A lone tryptophan lay near a run of glutamates on a largely helical face of the target, a lysozyme from Vibrio, or possibly one domain of it. The binder was a nanobody, whose three variable loops are called CDR1, CDR2 and CDR3.

Target sequence: MYLDTRGHVTTGIGHLIANTHQAAELEFLHLSSGKRATKSEIIREFTRIRKLPYGQKYGAGFYKKHTGLILSDQAMFTMMEQHIESFENELWAIYGKTNFERLPDNVKLALFDMIFNLGMPKLKNTFVKFNQHIHAGNFRKAAQECRRRGISDHRNQYVRSLLERA

Starting nanobody: QVQLQESGGGLVQAGGSLRLSCAASGSISSIYTMGWYRQAPGKEREFVAGIFPPGIILYADSVKGRFTISRDNDTVYLQMNSLKPEDTAVYYCAAVNFLRMRRGSSKAYWGQGTQVTVSS

Modelled complex:
Amino acid sequence: MYLDTRGHVTTGIGHLIANTHQAAELEFLHLSSGKRATKSEIIREFTRIRKLPYGQKYGAGFYKKHTGLILSDQAMFTMMEQHIESFENELWAIYGKTNFERLPDNVKLALFDMIFNLGMPKLKNTFVKFNQHIHAGNFRKAAQECRRRGISDHRNQYVRSLLERA
Amino acid sequence: QVQLQESGGGLVQAGGSLRLSCAASGSISSIYTMGWYRQAPGKEREFVAGIFPPGIILYADSVKGRFTISRDNDTVYLQMNSLKPEDTAVYYCAAVNFLRMRRGSSKAYWGQGTQVTVSS
């Protein structure tokens, strides 16, 4: 678990955990033993992490020093599957279901990464030039407009590369 | 029409290392997850390691800390260190469309397998 730049408890590929109940529904393992953590242990770690400092100067390495739990492989896989289905519906709302389904697979994956980080409102309303290029099928031009503030250069380049290869 | 070719298997003593390679035919979309599975005699095929979008790496608990998966374009590698006799299996490379991993619609491409044998 770590805090995002706004102080929200987050896990996995950026999944937001709103409260102790949501945290306890996820399968965590002890880093030391590989054994399943109890719900009480998960809640204690969530509560500890929530009180840590946050902002742009605190990266993943800072929070690793304060964590003893990791998501199980099964929980990570389930979370990824749930995010695909959930965000696909939001992407249909932005681009239209038929238009989205016609997009190349690399473009779909790029849009999934964008909406996962930005959320539907920000992708829809802030990335106007990007969206215009996606609608027009100009994916190389969309790659010039896909940069997101507050994420690593590597993750921005990942999306750029997907769109340039489309 | 993805074809996968494994290499790098063989016989090694316990505590030794092997590096497996899997090359995909042509250019494979980055939407395909790539990973490794293994099957020991009389057992079901089990997940070993995989690379998932946006570059998430997952390991089976039995190999975590000992095995390292990496990907370079259309080739995926499995560095296997501190090998144990229980790691003896046929190792398969697999590729599956990440957006189609849901039950009932997913089609995996499999390699032919490469034998790894770890002697005690």

All structures and effects on binding were computational calls, and none was measured. Numbering ran sequentially along each chain, without an antibody scheme. Each candidate was made from the working design, the best up to that point, and compared with it.

## Candidate 1: R102K

Binder Arg102, in CDR3, had no assignable contacts because the starting nanobody could not be placed reliably on the target. Compared with the start, the binder carrying R102K showed a predicted gain in affinity and became the working design. Lys102 grazed target Glu81 and Glu85. Both side chains are positive, so lysine's slimmer tip may have mattered.

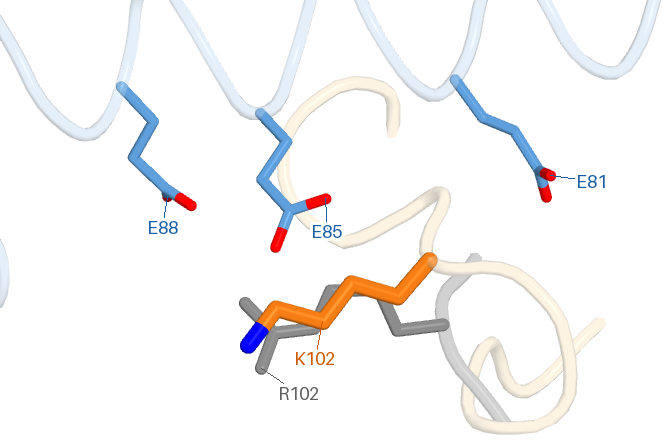
R102K near target Glu81, Glu85 and Glu88, with the old side chain gray, the new one orange and target residues blue. In every panel, a dashed line is a polar contact in that particular model; a bond that most other predictions lack is treated as absent in the text.

## Candidate 2: I57R

Binder Ile57, in CDR2, made no consistent contact. Swapped into the working design, I57R boosted predicted binding and was kept. Arg57 brushed target Asp73, and binder Ile56 now packed against that aspartate, although binder Phe52 left target Met80. A positive charge near an acidic residue may have helped position the loop.

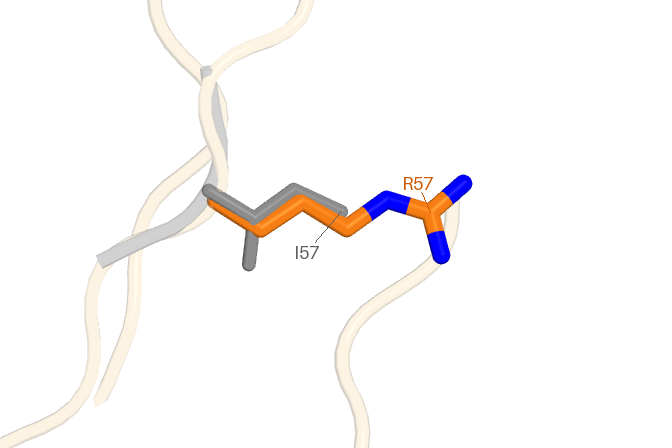
I57R, with no target residue close enough to be drawn.

## Candidate 3: L99K

Binder Leu99, in CDR3, packed against target Lys108 and Phe112. Modeling suggested that, upon L99K, the binder lost much of its affinity, so leucine stayed. No reliable binding arrangement emerged. The replacement probably put a charge against a nonpolar ring and beside another positive residue.

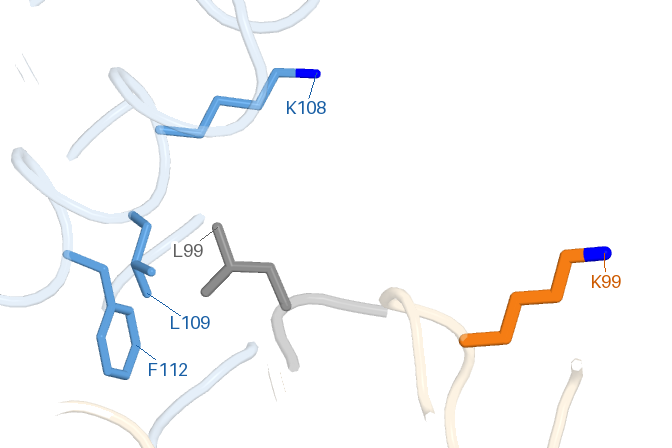
L99K with target Lys108, Leu109 and Phe112.

## Candidate 4: I56L/R100K

Binder Ile56, in CDR2, lay against target Asp73 and Met80, while binder Arg100, in CDR3, had no steady partner. Predicted binding strength for I56L/R100K was higher than for the working design, and both replacements were carried forward. Leu56 packed against target Asp73, Met76 and Phe77, and Lys100 formed salt bridges with target Glu88 and Glu101. Either the altered packing or the charge pairing could have been responsible, since neither replacement was tried alone.

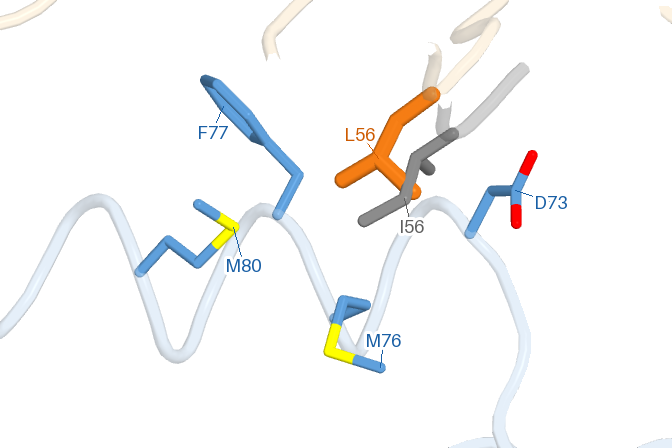
The I56L replacement with target Asp73, Met76, Phe77 and Met80.

## Candidate 5: F52W

Binder Phe52, in CDR2, rested on target Phe77. The F52W variant was predicted to be a far poorer binder and was set aside. The model could no longer place it with confidence. Tryptophan preserved aromatic character, but its larger double ring may not have fitted.

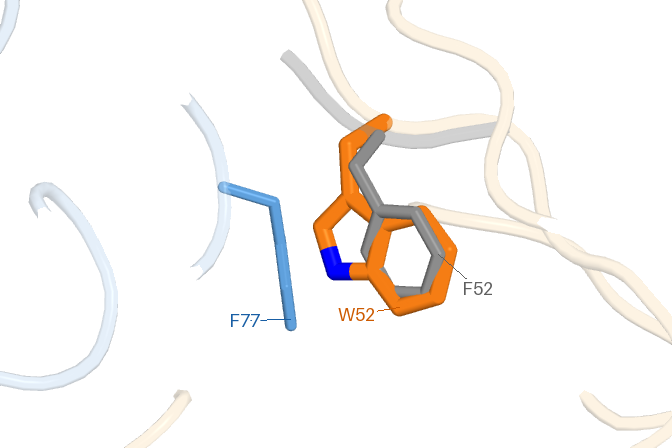
F52W with target Phe77.

## Candidate 6: K102R

Binder Lys102 by now packed against target Glu81. Relative to the working design, the binder carrying K102R showed a large predicted loss of affinity, and lysine was retained. Like the starting nanobody, it lacked a dependable position on the target. Lysine had thus been favored in two backgrounds, suggesting that shape mattered here beyond charge.

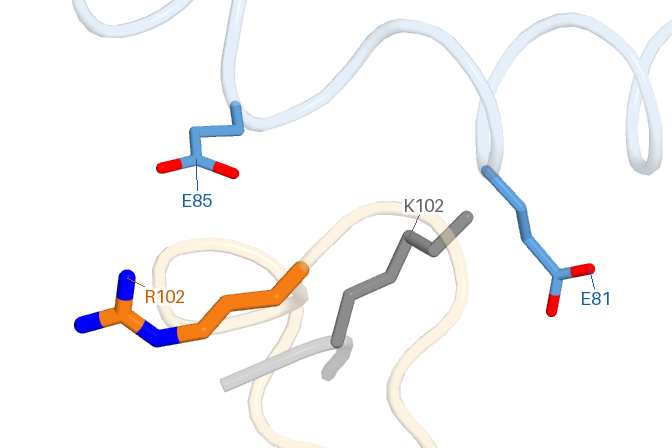
K102R with target Glu81 and Glu85.

## Candidate 7: R103L

Binder Arg103, in CDR3, formed a salt bridge with target Glu88. Introduced into the working design, R103L impaired predicted binding and was dropped. Leu103 found no lasting contact, presumably because a shorter, uncharged side chain could not pair with the glutamate.

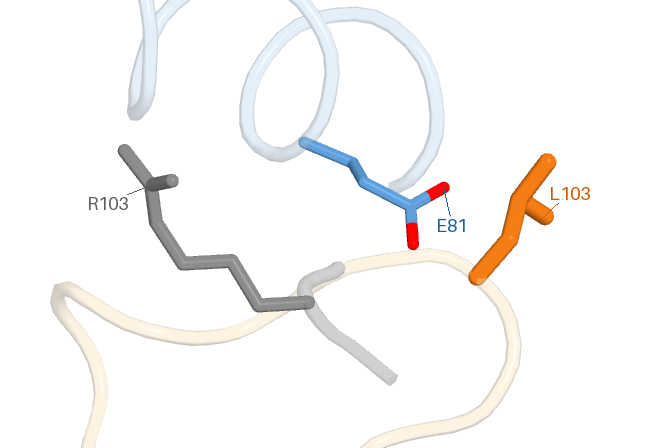
R103L with target Glu81.

## Candidate 8: S30N

Binder Ser30, in CDR1, made a hydrogen bond to target Asn106. Modeling suggested that the binder gained affinity upon S30N, which joined the working design. Asn30 kept the bond, and packing appeared elsewhere: binder Ile31 on target Leu109, binder Lys100 on target Glu88, and binder Lys102 on target Glu85. The longer side chain may have let the nanobody settle differently while preserving the polar link.

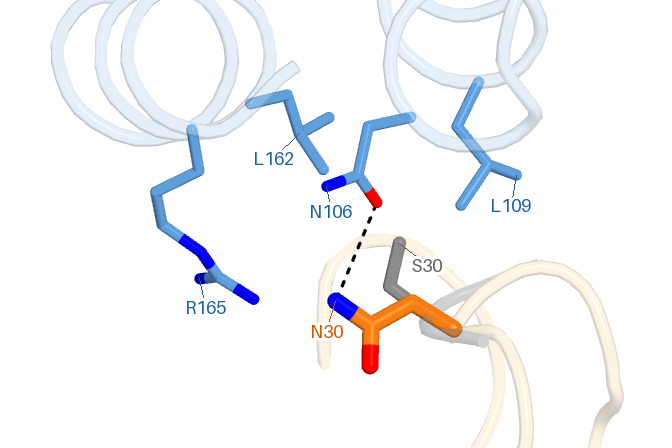
S30N with target Asn106, Leu109, Leu162 and Arg165.

## Candidate 9: L58V

Binder Leu58, in CDR2, touched target Asp73 and Phe77. Computed binding strength for L58V exceeded that of the working design, and valine was adopted. Val58 kept only the Phe77 contact, but binder Arg57 gained a backbone hydrogen bond with target Asp73, and binder Lys64, in the framework, formed a salt bridge with target Glu27. The smaller side chain plausibly made room for these polar interactions.

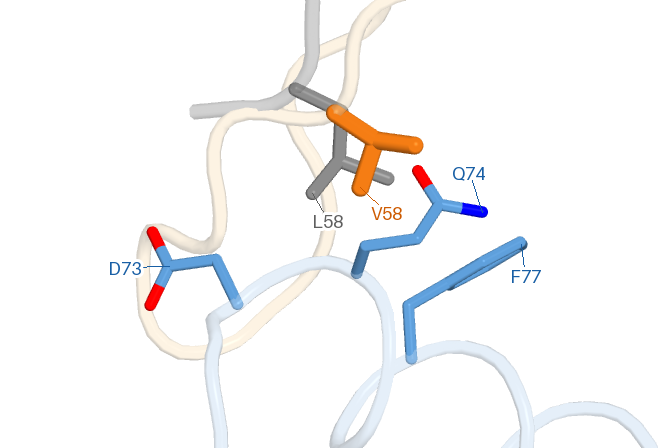
L58V with target Asp73, Gln74 and Phe77.

## Candidate 10: K100Y

Binder Lys100 packed against target Glu88 and formed salt bridges with both it and target Glu101. By prediction, K100Y was a much weaker binder, so lysine remained. The variant had no well-defined binding mode. A bulky, neutral ring was probably a poor match for two carboxylates.

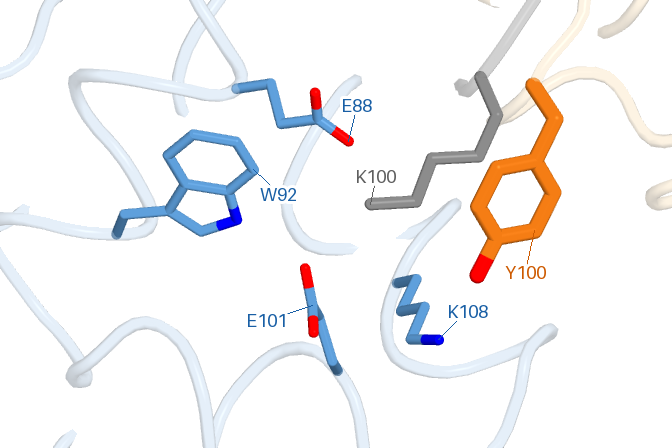
K100Y with target Glu88, Trp92, Glu101 and Lys108.

## Candidate 11: I31P

Binder Ile31, in CDR1, lay against target Asp105, Lys108 and Leu109. Compared with the working design, the binder carrying I31P showed a steep fall in predicted affinity and was discarded. Its placement became uncertain. Proline offers less nonpolar reach and restricts the backbone, and either property could have disturbed the packing.

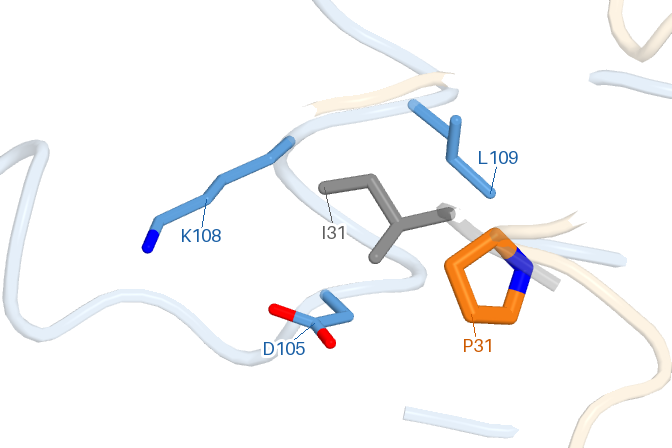
I31P with target Asp105, Lys108 and Leu109.

## Candidate 12: F52L/G55K

In CDR2, binder Phe52 packed on target Phe77, and binder Gly55 just reached target Asp73. Swapped in together, F52L/G55K severely impaired predicted binding, and neither was kept. Leu52 lay on target Met80 instead, Lys55 grazed target His154, and binder Leu56 lost its hold on target Asp73, Met76 and Phe77. Losing either the aromatic ring or glycine's flexibility could have displaced the loop.

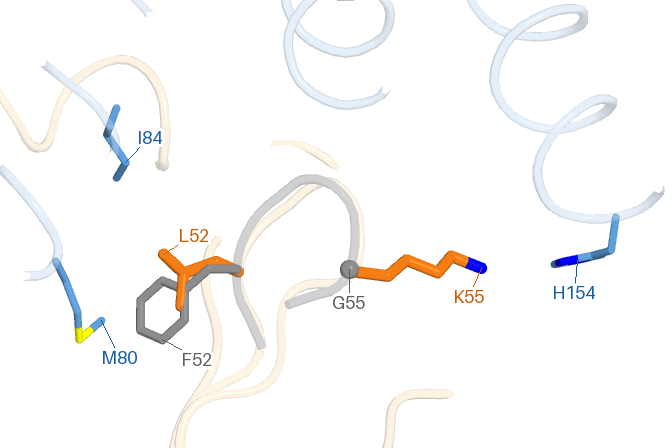
F52L/G55K with target Met80, Ile84 and His154.

## Candidate 13: L99H

Binder Leu99 now sat against target Phe100 and Phe112. Modeling suggested that affinity dropped sharply upon L99H, which was rejected. No trustworthy complex was obtained. Together with the lysine result, this implied that the position needed a nonpolar side chain.

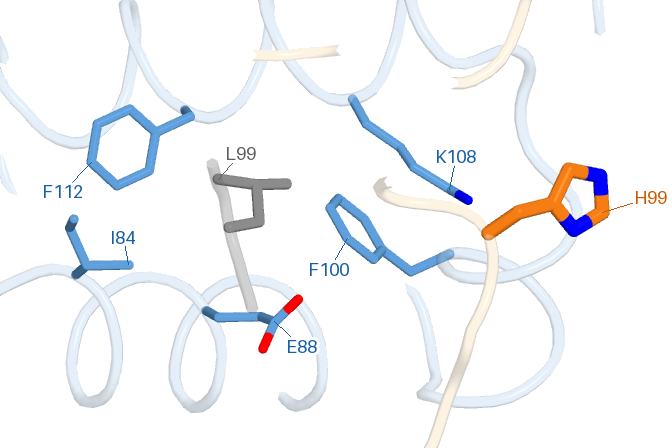
L99H with target Ile84, Glu88, Phe100, Lys108 and Phe112.

## Candidate 14: L56A

Binder Leu56 covered target Asp73, Met76 and Phe77. Predicted binding strength for L56A was far below that of the working design, and leucine was retained. The variant could not be placed reliably. Alanine's methyl group was probably too small for a surface that isoleucine and leucine had both reached.

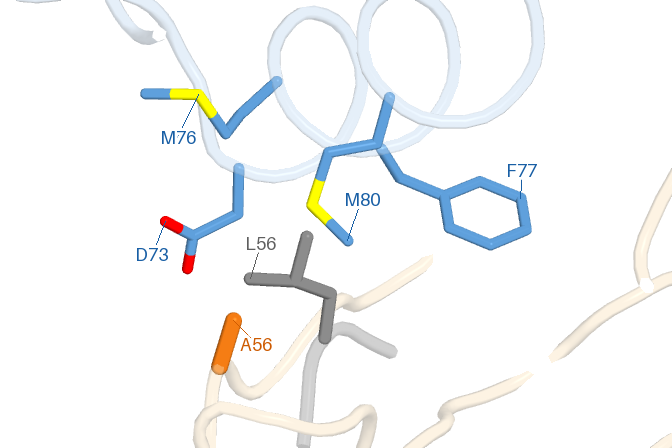
L56A with target Asp73, Met76, Phe77 and Met80.

## Candidate 15: F98H/R103K

In CDR3, binder Phe98 packed against target Met80, Ile84 and Phe112. Binder Arg103 lay on target Glu85 and Trp92, formed salt bridges with Glu85 and Glu88, and hydrogen-bonded to Asn89 and the Glu85 backbone. F98H/R103K was computed to be a far worse binder and went no further. It had no convincing position on the target. Histidine brought polarity to a hydrophobic patch and lysine offered fewer hydrogen-bond donors, but their effects could not be separated.

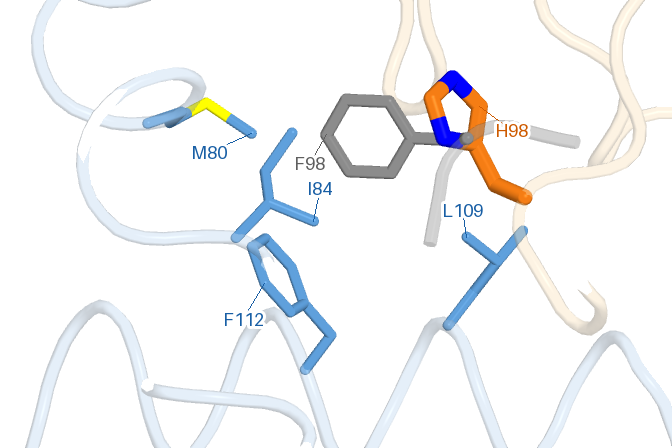
The F98H replacement with target Met80, Ile84, Leu109 and Phe112.

## Candidate 16: I31T

Binder Ile31 still contacted target Asp105, Lys108 and Leu109. Against the working design, the binder carrying I31T showed a large predicted loss of affinity and was not kept. Its binding mode was unresolved. Threonine preserves isoleucine's branching but is smaller and more polar, so this result and the proline one both pointed to a need for nonpolar bulk.

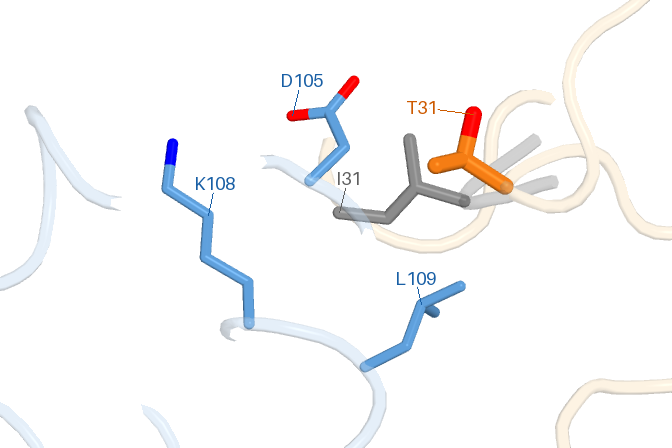
I31T with target Asp105, Lys108 and Leu109.

## The resulting design

The best design was candidate 9, carrying S30N/I56L/I57R/L58V/R100K/R102K. Its predicted binding was far better than that of the start, and its interface was modeled with confidence.

Final nanobody: QVQLQESGGGLVQAGGSLRLSCAASGSISNIYTMGWYRQAPGKEREFVAGIFPPGLRVYADSVKGRFTISRDNDTVYLQMNSLKPEDTAVYYCAAVNFLKMKRGSSKAYWGQGTQVTVSS

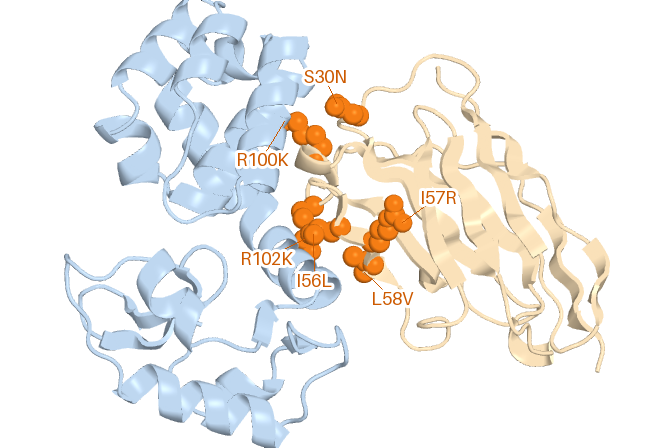
The whole final complex, with the target pale blue, the binder pale orange and side chains that differ from the start as orange spheres.

The predictions favored closely fitted nonpolar side chains on the target's hydrophobic surface. Binder Phe52, Leu56, Val58 and Met101 gathered around target Phe77, while binder Phe98 and Leu99 shared target Phe112, and binder Ile31 reached target Leu109. Binder Pro53 also packed on Leu109, and binder Pro54 on target Arg155 and Tyr158, though neither proline was varied, nor was Met101.

Along the target's glutamates, the predictions favored particular positive residues: lysine at binder position 100 for Glu88 and Glu101, lysine at 102 for Glu81, and arginine at 103 for Glu85 and Glu88, beside Trp92. They also favored binder Asn30 facing target Asn106 and binder Arg57 near target Asp73.

They argued against polar side chains at binder positions 31 and 99, proline at 31, a larger ring at 52, truncation at 56, neutral side chains at 100 and 103, and arginine at 102.